# Nanobody substitutions against a Suppressor of fused-like protein

The target is a Suppressor of fused-like domain-containing protein from Pseudomonadota, possibly a single domain of it.

Target sequence: MINSIFKNYLELYGEPTRKAKYKSPDGKVIQIFKWDEDQTDEGVVMYATMGASITLGDKEESCEFFIGLTPDADDIADALAEVALYGNGTTHVPNSGDTVTLSYDLWHGTKARSFMFTDGDEIVPSTKDEHGRQIWFIQLVPLFEEELSYKKEYGEDALWGAFENAEVPYWSSSRSSLFK

Starting nanobody sequence: QVQLVESGGGLVQAGDSLRLSCAASGRTSSISAMAWFRQAPGKEREFVAAIRWISGKTYYADSVRGRFTISKDNAKNTVNLRMNSLKSEDTAIYYCAARLSRGFSWLPKERSMKYWGQGTQVTVSS

The two are predicted to dock like this:
């Protein structure tokens, strides 16, 4: 029986072109799926989690995470698995604008170490799991240290305004920080 | 759960001006972009103009650049399209659209716009 999260991904993007499986020291399992650009029709490769909903949330709701990137950066899977296991350091579903900073570069070739959580429902619509919980799909946006600092000082809207004005390609795996 | 209502359409002569308005209601605090699209009889719906909500940065189709101006009123969650130097080619149903989530391009694609108004007819006679 296909679970509701995987069914949701299948309906949107079809079979993933790559899968990775991660196990935590206490035996929790996270899967990371990848879809190529021509499967997404968004001009990006998509990476998404399955298993965060086991460890995060409550009886009413939980979440999974996704990120679109171009070109692909498959070693992001380590960072995605960590976020799926631990969220932003609590078991609550992250709010839009929350951030998490990892102790390592998010993928080879970037200096970004943080994700900002954003509302992803219009990209990957929410679904109900087999237990009746609402599962939200949260979009991750990589941030560089300087961008995180700007956000902390001036707020999320100021960061998005700066990104909009400069047309920062936050889905680019090869981009540099907007700030120095 | 955003509702969009267009107004301001009508019949005008070539060279005239019109102003379209789109009022958004419901869960409007999360709007990331609003846009105008249009559909002429027998043609596919096409992009006209868009505005990013926070920065106010604007985007225009080449066919309307310099003639049309999109603007917003943050306090009223309203987007306006001022259409100057109208041509018969501008005859179409004009649709307001909104997106809440961020996409993977700064120019919102039609398929990524989740909320749509009912449309308002603009007819430009020669």
């Amino acid at each position: 029986m296909i679970n509701s999260i995987f069914k949701n991904y299948l309906e949107l993007y079809g079979e993933p072109t790559r899968k990775a499986k991660y196990k935590s020291p206490d035996g929790k399992v996270i899967q990371i799926f990848k879809w190529d650009e021509d499967q997404t029709d968004e001009g990006v490769v998509m990476y998404a989690t399955m298993g965060a909903s086991i460890t995060l949330g409550d009886k009413e709701e939980s979440c999974e995470f996704f990120i679109g990137l171009t070109p692909d950066a498959d070693d992001i899977a380590d960072a995605l698995a960590e976020v799926a296991l631990y969220g932003n350091g609590t078991t609550h579903v992250p709010n839009s604008g929350d951030t998490v900073t990892l102790s390592y570069d998010l993928w080879h070739g970037t200096k970004a170490r943080s994700f900002m959580f954003t509302d992803g429902d219009e990209i990957v619509p929410s679904t109900k799991d087999e237990h009746g919980r609402q599962i939200w799909f949260i979009q991750l946006v990589p941030l560089f240290e300087e961008e995180l600092s700007y956000k902390k000082e001036y707020g999320e809207d100021a960061l998005w305004g700066a990104f909009e004005n400069a047309e920062v390609p936050y889905w680019s795996s090869s981009r540099s920080s907007l700030f120095k | 759960q955003v509702q969009l209502v267009e107004s301001g359409g009508g019949l005008v002569q070539a060279g005239d001006s019109l102003r379209l308005s789109c009022a958004a209601s419901g869960r409007t605090s999360s709007i990331s972009a609003m846009a105008w699209f249009r559909q002429a009889p027998g043609k596919e719906r096409e992009f006209v103009a868009a505005i990013r909500w926070i920065s106010g940065k604007t985007y225009y189709a080449d066919s309307v650049r310099g003639r049309f101006t999109i603007s917003k009123d943050n306090a009223k969650n309203t987007v306006n399209l001022r259409m100057n130097s109208l041509k018969s080619e501008d005859t179409a149903i004009y649709y307001c659209a909104a997106r809440l989530s961020r996409g993977f391009s700064w120019l919102p694609k039609e398929r990524s716009m989740k909320y749509w108004g009912q449309g308002t007819q603009v007819t430009v006679s020669s």

The target site includes a helical stretch from Asp157 to Asn165, a loop from Glu167 to Trp171, and the strand residues Met46, Gly68 and Gln139. Other loops contribute Asp41, Glu42, Val44, Glu122 and Ile123. The nanobody meets this acidic and partly hydrophobic surface with its CDR2 and CDR3 loops.

Residues are numbered sequentially along each chain, not by an antibody scheme. All structures and binding changes are computational predictions, not measurements. Each trial alters the running best, initially the starting nanobody, and is compared with it.

## Trial 1: Ile54→Gly/Phe104→Pro

Ile54 in CDR2 rests against target Asp157, Trp160 and Gly161, while Phe104 in CDR3 contacts target Glu42, Val44, Met46, Gly68, Ile123 and Trp171. The pair of substitutions is strongly disfavored by the calculation and is discarded. No reliable binding arrangement emerges. Both changes remove hydrophobic surface and alter backbone flexibility, so either could be responsible.

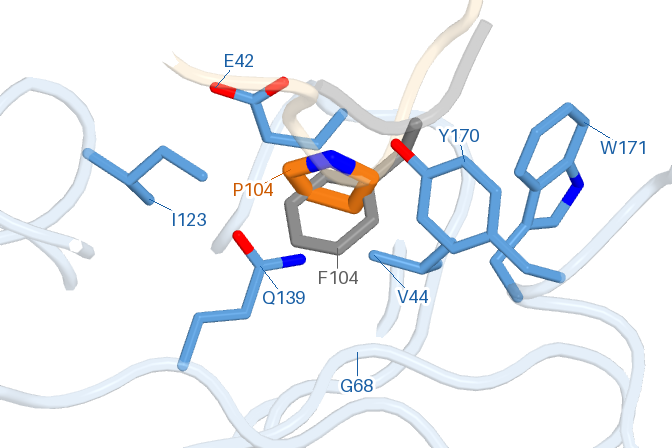
Phe104→Pro near target Val44, Gly68 and Trp171, with the old side chain gray, the new one orange and target residues blue. Throughout, dashed lines are the polar contacts of just the one model drawn; the text counts only contacts that most of the models share.

## Trial 2: Phe104→Tyr

This substitution adds a hydroxyl to the ring lying against target Val44, Met46, Gly68 and Trp171. It is predicted to boost binding, and the variant becomes the running best. Tyr104 keeps those contacts and forms hydrogen bonds to target Gln139 and the Gly68 backbone. The pocket appears to suit a hydrophobic ring with a polar tip.

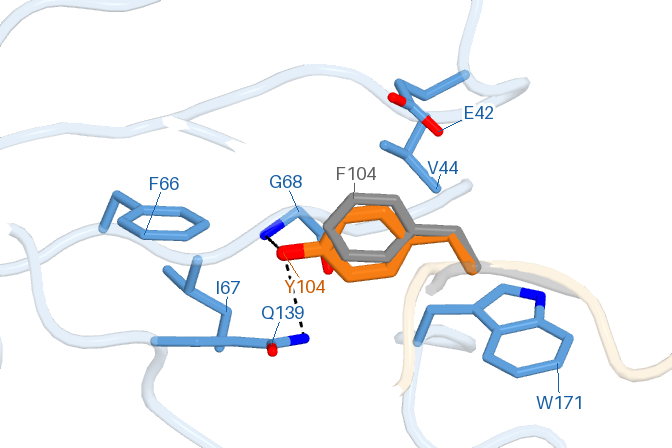
Phe104→Tyr with target Val44, Gly68, Gln139 and Trp171.

## Trial 3: Ser55→Lys/Tyr115→His

Ser55 in CDR2 hydrogen-bonds to target Glu164 through both its backbone and its hydroxyl. Tyr115 in CDR3 only grazes target Glu122. The combination is computed to be highly unfavorable and is dropped.

His115 gains a hydrogen bond to target Glu122, but Lys55 retains only the backbone bond to Glu164, and binder Arg102 loses its salt bridge to that glutamate. Disruption around Glu164 may contribute, although neither substitution is tested alone.

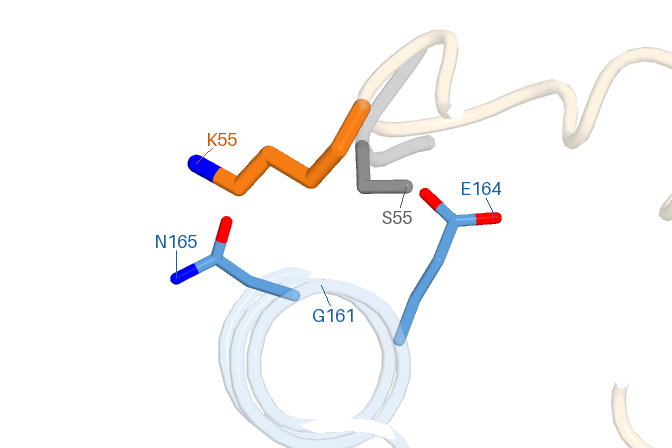
Ser55→Lys with target Gly161, Glu164 and Asn165.

## Trial 4: Ser55→Gln/Ser105→Lys

Ser55, bonded to target Glu164, is now changed along with CDR3 Ser105, which brushes target Trp171. Predicted binding diminishes sharply, and the running best stands. The complex cannot be modelled with confidence. Longer side chains may crowd these positions, but the two effects cannot be separated.

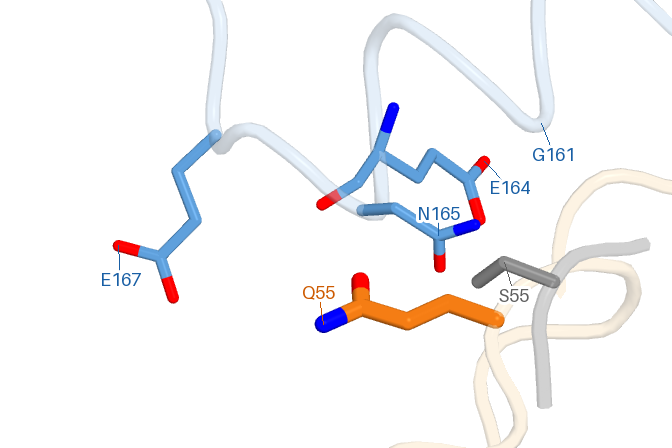
Ser55→Gln with target Gly161, Glu164, Asn165 and Glu167.

## Trial 5: Arg52→Lys

Arg52 in CDR2 lies against target Glu164. The calculation strongly disfavors lysine here, so it is not kept. Lys52 still touches the glutamate, but binder Lys57 and Tyr59 lose contact with target Glu167. Since charge is conserved, shape may be what matters: arginine's flat end could support the loop better than a flexible amine.

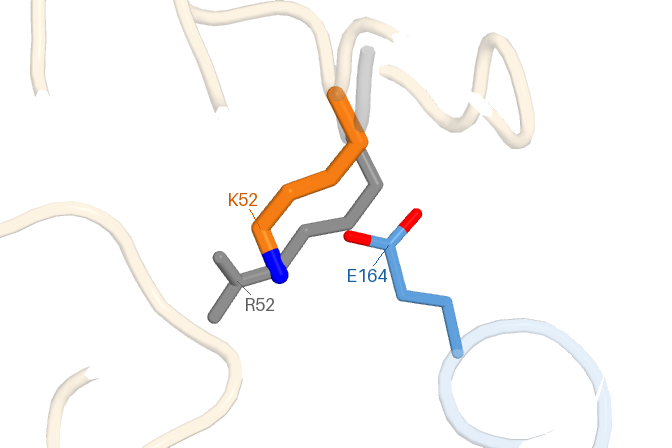
Arg52→Lys beside target Glu164.

## Trial 6: Tyr115→Lys

Tyr115 sits at the edge of the interface, scarcely reaching target Glu122. The change is predicted to diminish binding greatly and is set aside. Lys115 finds no lasting partner, and the backbones of binder Leu100 and Ser101 lose their hydrogen bonds to Glu122. New salt bridges elsewhere do not compensate. The tyrosine may help hold CDR3 in position.

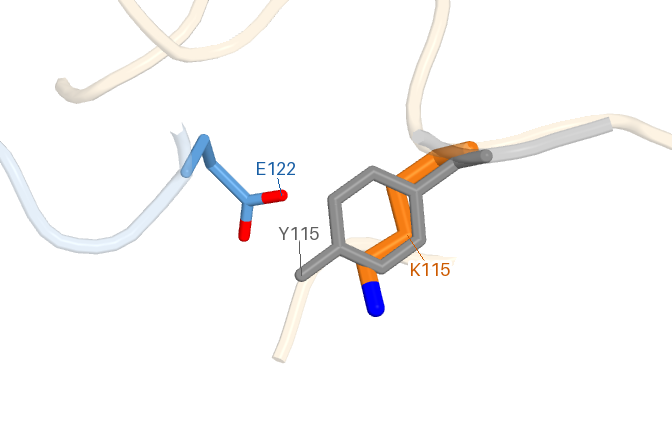
Tyr115→Lys near target Glu122.

## Trial 7: Tyr59→Lys

Tyr59 in CDR2 leans on target Glu167 and hydrogen-bonds to it. Its replacement is computed to be very unfavorable, and tyrosine stays. Lys59 makes no persistent target contact, although binder Lys57 gains a salt bridge to Glu167. A rigid ring probably places a hydrogen-bond donor more dependably than a flexible charged chain.

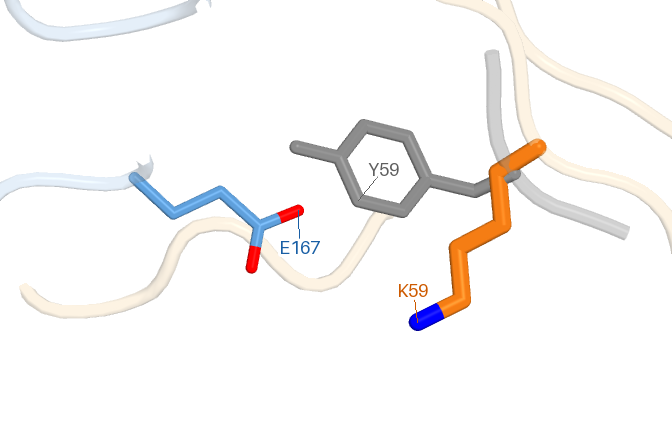
Tyr59→Lys near target Glu167.

## Trial 8: Arg52→Phe/Ser101→Asp

Arg52 touches target Glu164, while Ser101 in CDR3 contacts target Ile123 and bonds to Glu122 through its own backbone. The pair is computed to be roughly neutral and is not adopted. Phe52 maintains the Glu164 contact. Asp101 hydrogen-bonds to the backbone of target Asp121 and Glu122, but brings a negative charge close to Glu122. Gains and costs may cancel, within or between the two positions.

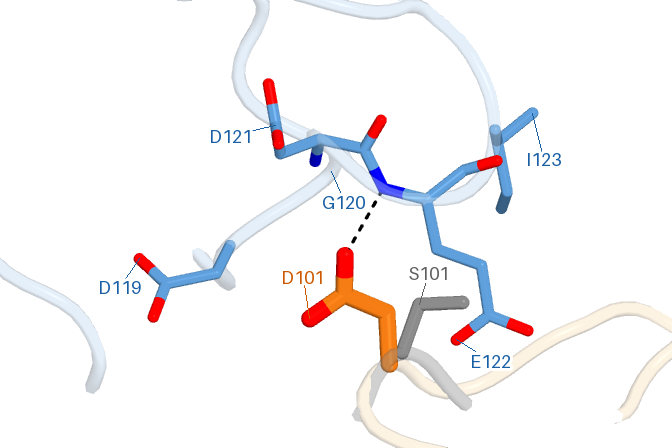
Ser101→Asp with the target segment from Asp119 to Ile123.

## Trial 9: Arg111→Lys

Arg111 in CDR3 forms a salt bridge with target Asp41 and a hydrogen bond to its backbone. Predicted binding is essentially unchanged, and arginine is retained. Lys111 gives up the hydrogen bond but preserves the salt bridge, suggesting that either positive side chain can serve here.

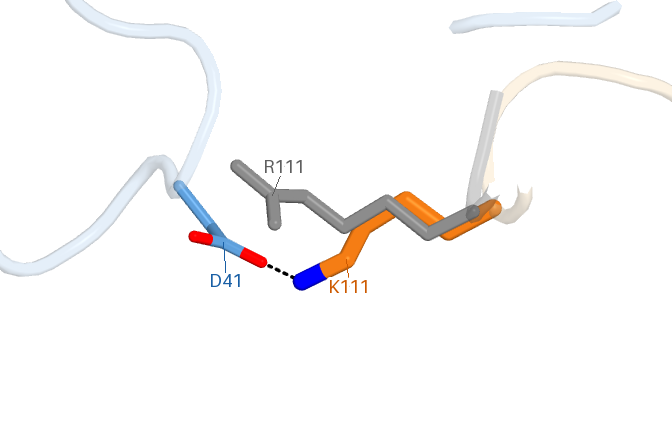
Arg111→Lys beside target Asp41.

## Trial 10: Arg52→Tyr

A neutral aromatic side chain replaces the arginine lying against target Glu164. The substitution is favored by the calculation and joins Tyr104 in the running best. Tyr52 touches the same glutamate, while binder Arg102 gains a backbone hydrogen bond to target Gln139 and contact with Tyr170. Taken with the lysine and phenylalanine variants, this suggests that a broad, flat group matters more than positive charge at position 52.

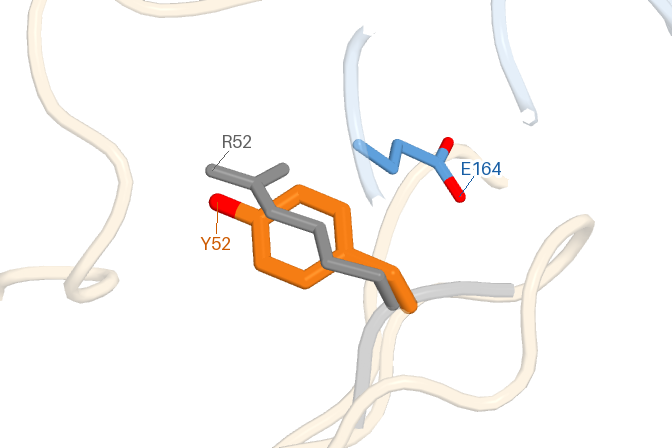
Arg52→Tyr beside target Glu164.

## Trial 11: Ser101→Ala/Tyr104→Phe

In the running best, Ser101 touches target Ile123 and bonds to Glu122 through its backbone and hydroxyl. Tyr104 bonds to target Gln139 and the Gly68 backbone. Removing both hydroxyls is computed to be unfavorable, and the variant is dropped. Ala101 has no consistent target contact, and Phe104 fills the pocket without hydrogen bonds. Either loss could contribute.

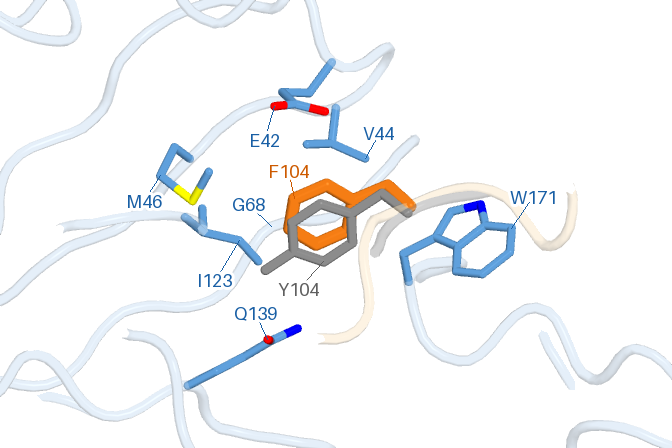
Tyr104→Phe with target Val44, Met46, Gly68, Gln139 and Trp171.

## Trial 12: Ser101→Ala

Here only the serine contacting target Glu122 and Ile123 changes. This is predicted to diminish binding, so the running best stands. Ala101 again fails to engage the target. Binder Arg27 and Ser30 in CDR1 pick up contacts with Glu122 while CDR2 loses several elsewhere. In this background, the serine appears to help seat the nanobody.

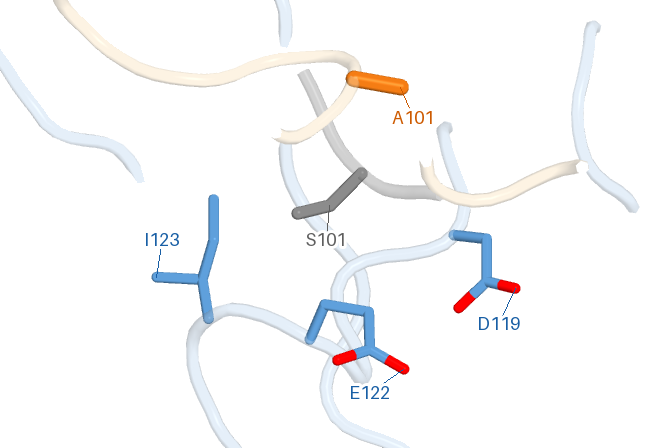
Ser101→Ala with target Asp119, Glu122 and Ile123.

## Trial 13: Leu107→Ala

Leu107 in CDR3 has no sustained contact with the target. Shortening it is disfavored by the calculation, and leucine is kept. Ala107 also stays clear of the target, while binder Arg102 loses its packing against target Tyr170. Direct contacts explain little here, but the leucine may brace the loop from within.

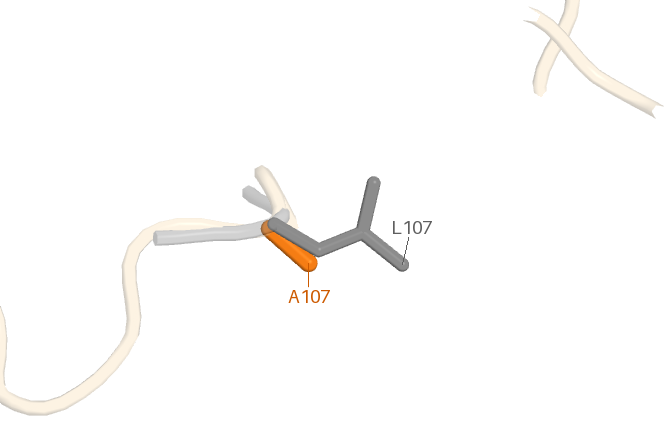
Leu107→Ala, with no target residue close enough to be drawn.

## Trial 14: Trp106→Leu

Trp106 in CDR3 nestles among target Phe163, Glu164, Glu167, Val168, Tyr170 and Trp171, hydrogen-bonding to the backbone of Glu167 and Val168. The substitution is computed to be unfavorable and is not retained. Leu106 reaches only Trp171. It is probably too small for this pocket, and its side chain cannot donate a hydrogen bond.

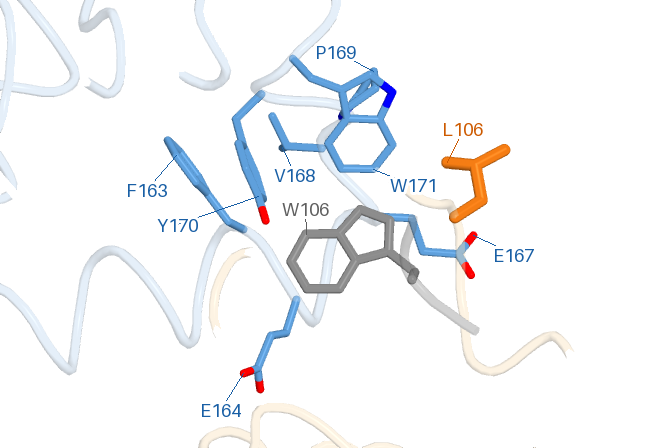
Trp106→Leu with target Phe163, Glu167, Val168, Tyr170 and Trp171.

## Trial 15: Trp106→Tyr

Tyrosine now replaces the tryptophan held between the target helix and the Glu167–Trp171 loop. The calculation disfavors this change too, leaving Trp106 in place. Tyr106 keeps most of the packing and bonds to the backbone of target Phe163 and Val168. The pocket seems to prefer the size and donor geometry of tryptophan's indole ring.

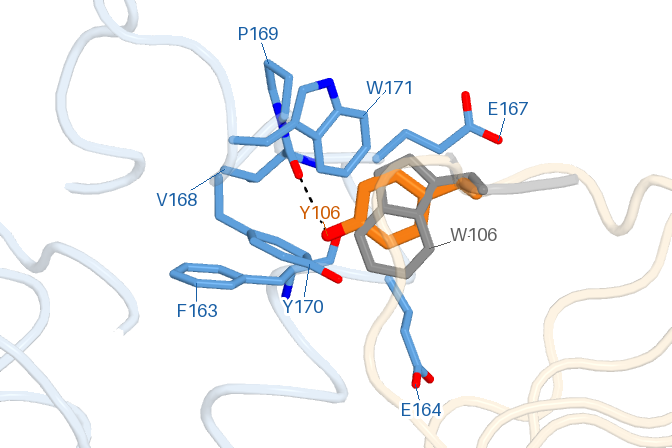
Trp106→Tyr with target Phe163, Glu167, Val168, Tyr170 and Trp171.

## Trial 16: Ser32→Val/Ser101→Ala

Ser32 in CDR1 makes only glancing contact with target Glu164, while Ser101 engages target Glu122 and Ile123. Together the substitutions are predicted to boost binding, and both enter the running best.

Val32 has no stable target contact, but Ala101 now rests against Glu122 and Ile123. Because Ser101→Ala alone is computed to be unfavorable, valine makes the difference in that background, perhaps by adjusting how the loops pack. Whether it would help with Ser101 present is untested.

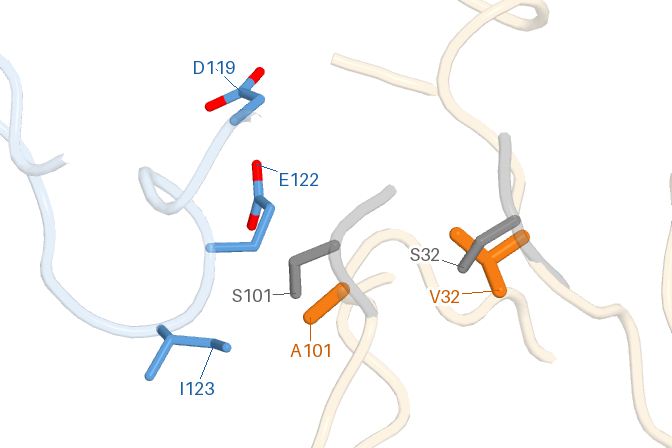
Ser101→Ala and Ser32→Val, with target Asp119, Glu122 and Ile123.

## Trial 17: Leu100→Arg/Lys114→Arg

Both CDR3 residues lie by target Glu122, with Leu100 against it and Lys114 just within reach. The calculation shows no clear preference, and neither substitution is kept. Arg100 forms salt bridges with target Asp119 and Glu122, and Arg114 bonds to the Glu122 backbone. Meanwhile, binder Lys57 loses its salt bridge to target Glu167 and Arg102 its backbone bond to Tyr170, which may offset the gains.

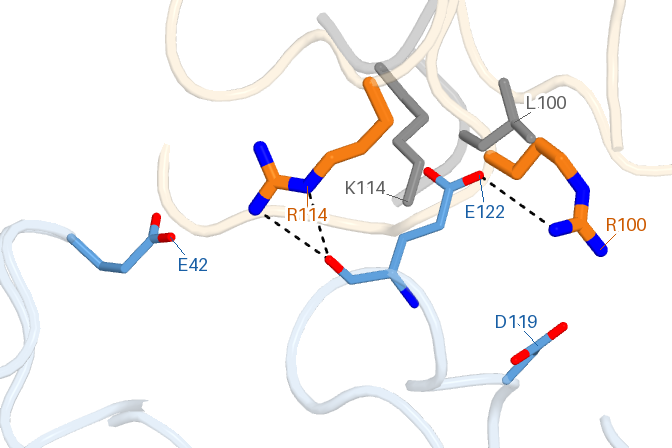
Leu100→Arg and Lys114→Arg, with target Glu42, Asp119 and Glu122.

## The final design

The best design overall comes from trial 16 and carries Ser32→Val/Arg52→Tyr/Ser101→Ala/Phe104→Tyr. It is strongly favored over the starting nanobody by the calculation, and its interface is predicted with confidence.

Final sequence: QVQLVESGGGLVQAGDSLRLSCAASGRTSSIVAMAWFRQAPGKEREFVAAIYWISGKTYYADSVRGRFTISKDNAKNTVNLRMNSLKSEDTAIYYCAARLARGYSWLPKERSMKYWGQGTQVTVSS

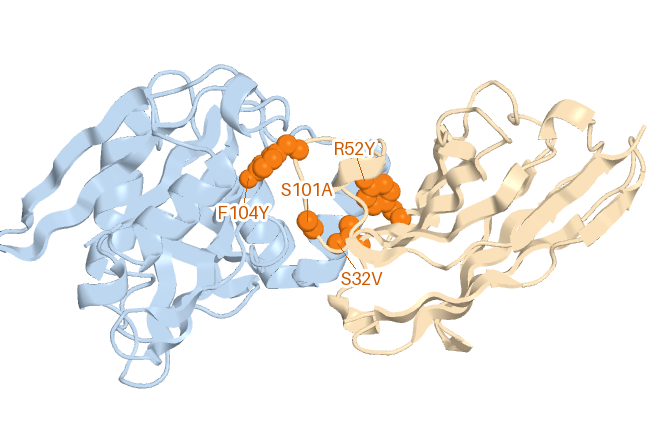
The final complex, with the target pale blue, the nanobody pale orange and side chains that differ from the start as orange spheres.

## What this target wants from a binder

The predictions favor aromatic anchors in CDR3 that also form hydrogen bonds. Tyrosine at binder position 104 covers target Val44, Met46 and Trp171 while bonding to Gln139 and the Gly68 backbone. Tryptophan at position 106 fills the pocket beside target Phe163 and Tyr170 and bonds to the loop backbone.

In CDR2, the calculation favors tyrosine at position 52 against target Glu164 and at position 59 against Glu167. Ile54 and Ser55 are worth keeping against the target helix, although they are changed only in pairs. The modelled salt bridges run from binder Lys57 to target Glu167, Arg102 to Glu164, and Arg111 to Asp41, where lysine serves about equally well. Beside target Glu122 and Ile123, binder Ala101 is favored only in company with Val32.

The predictions argue against adding lysine simply because the site is acidic, particularly at binder positions 52, 59 and 115. They also disfavor shrinking Trp106, or trimming Leu107 and Tyr115, which make little or no target contact but may support the shape of CDR3.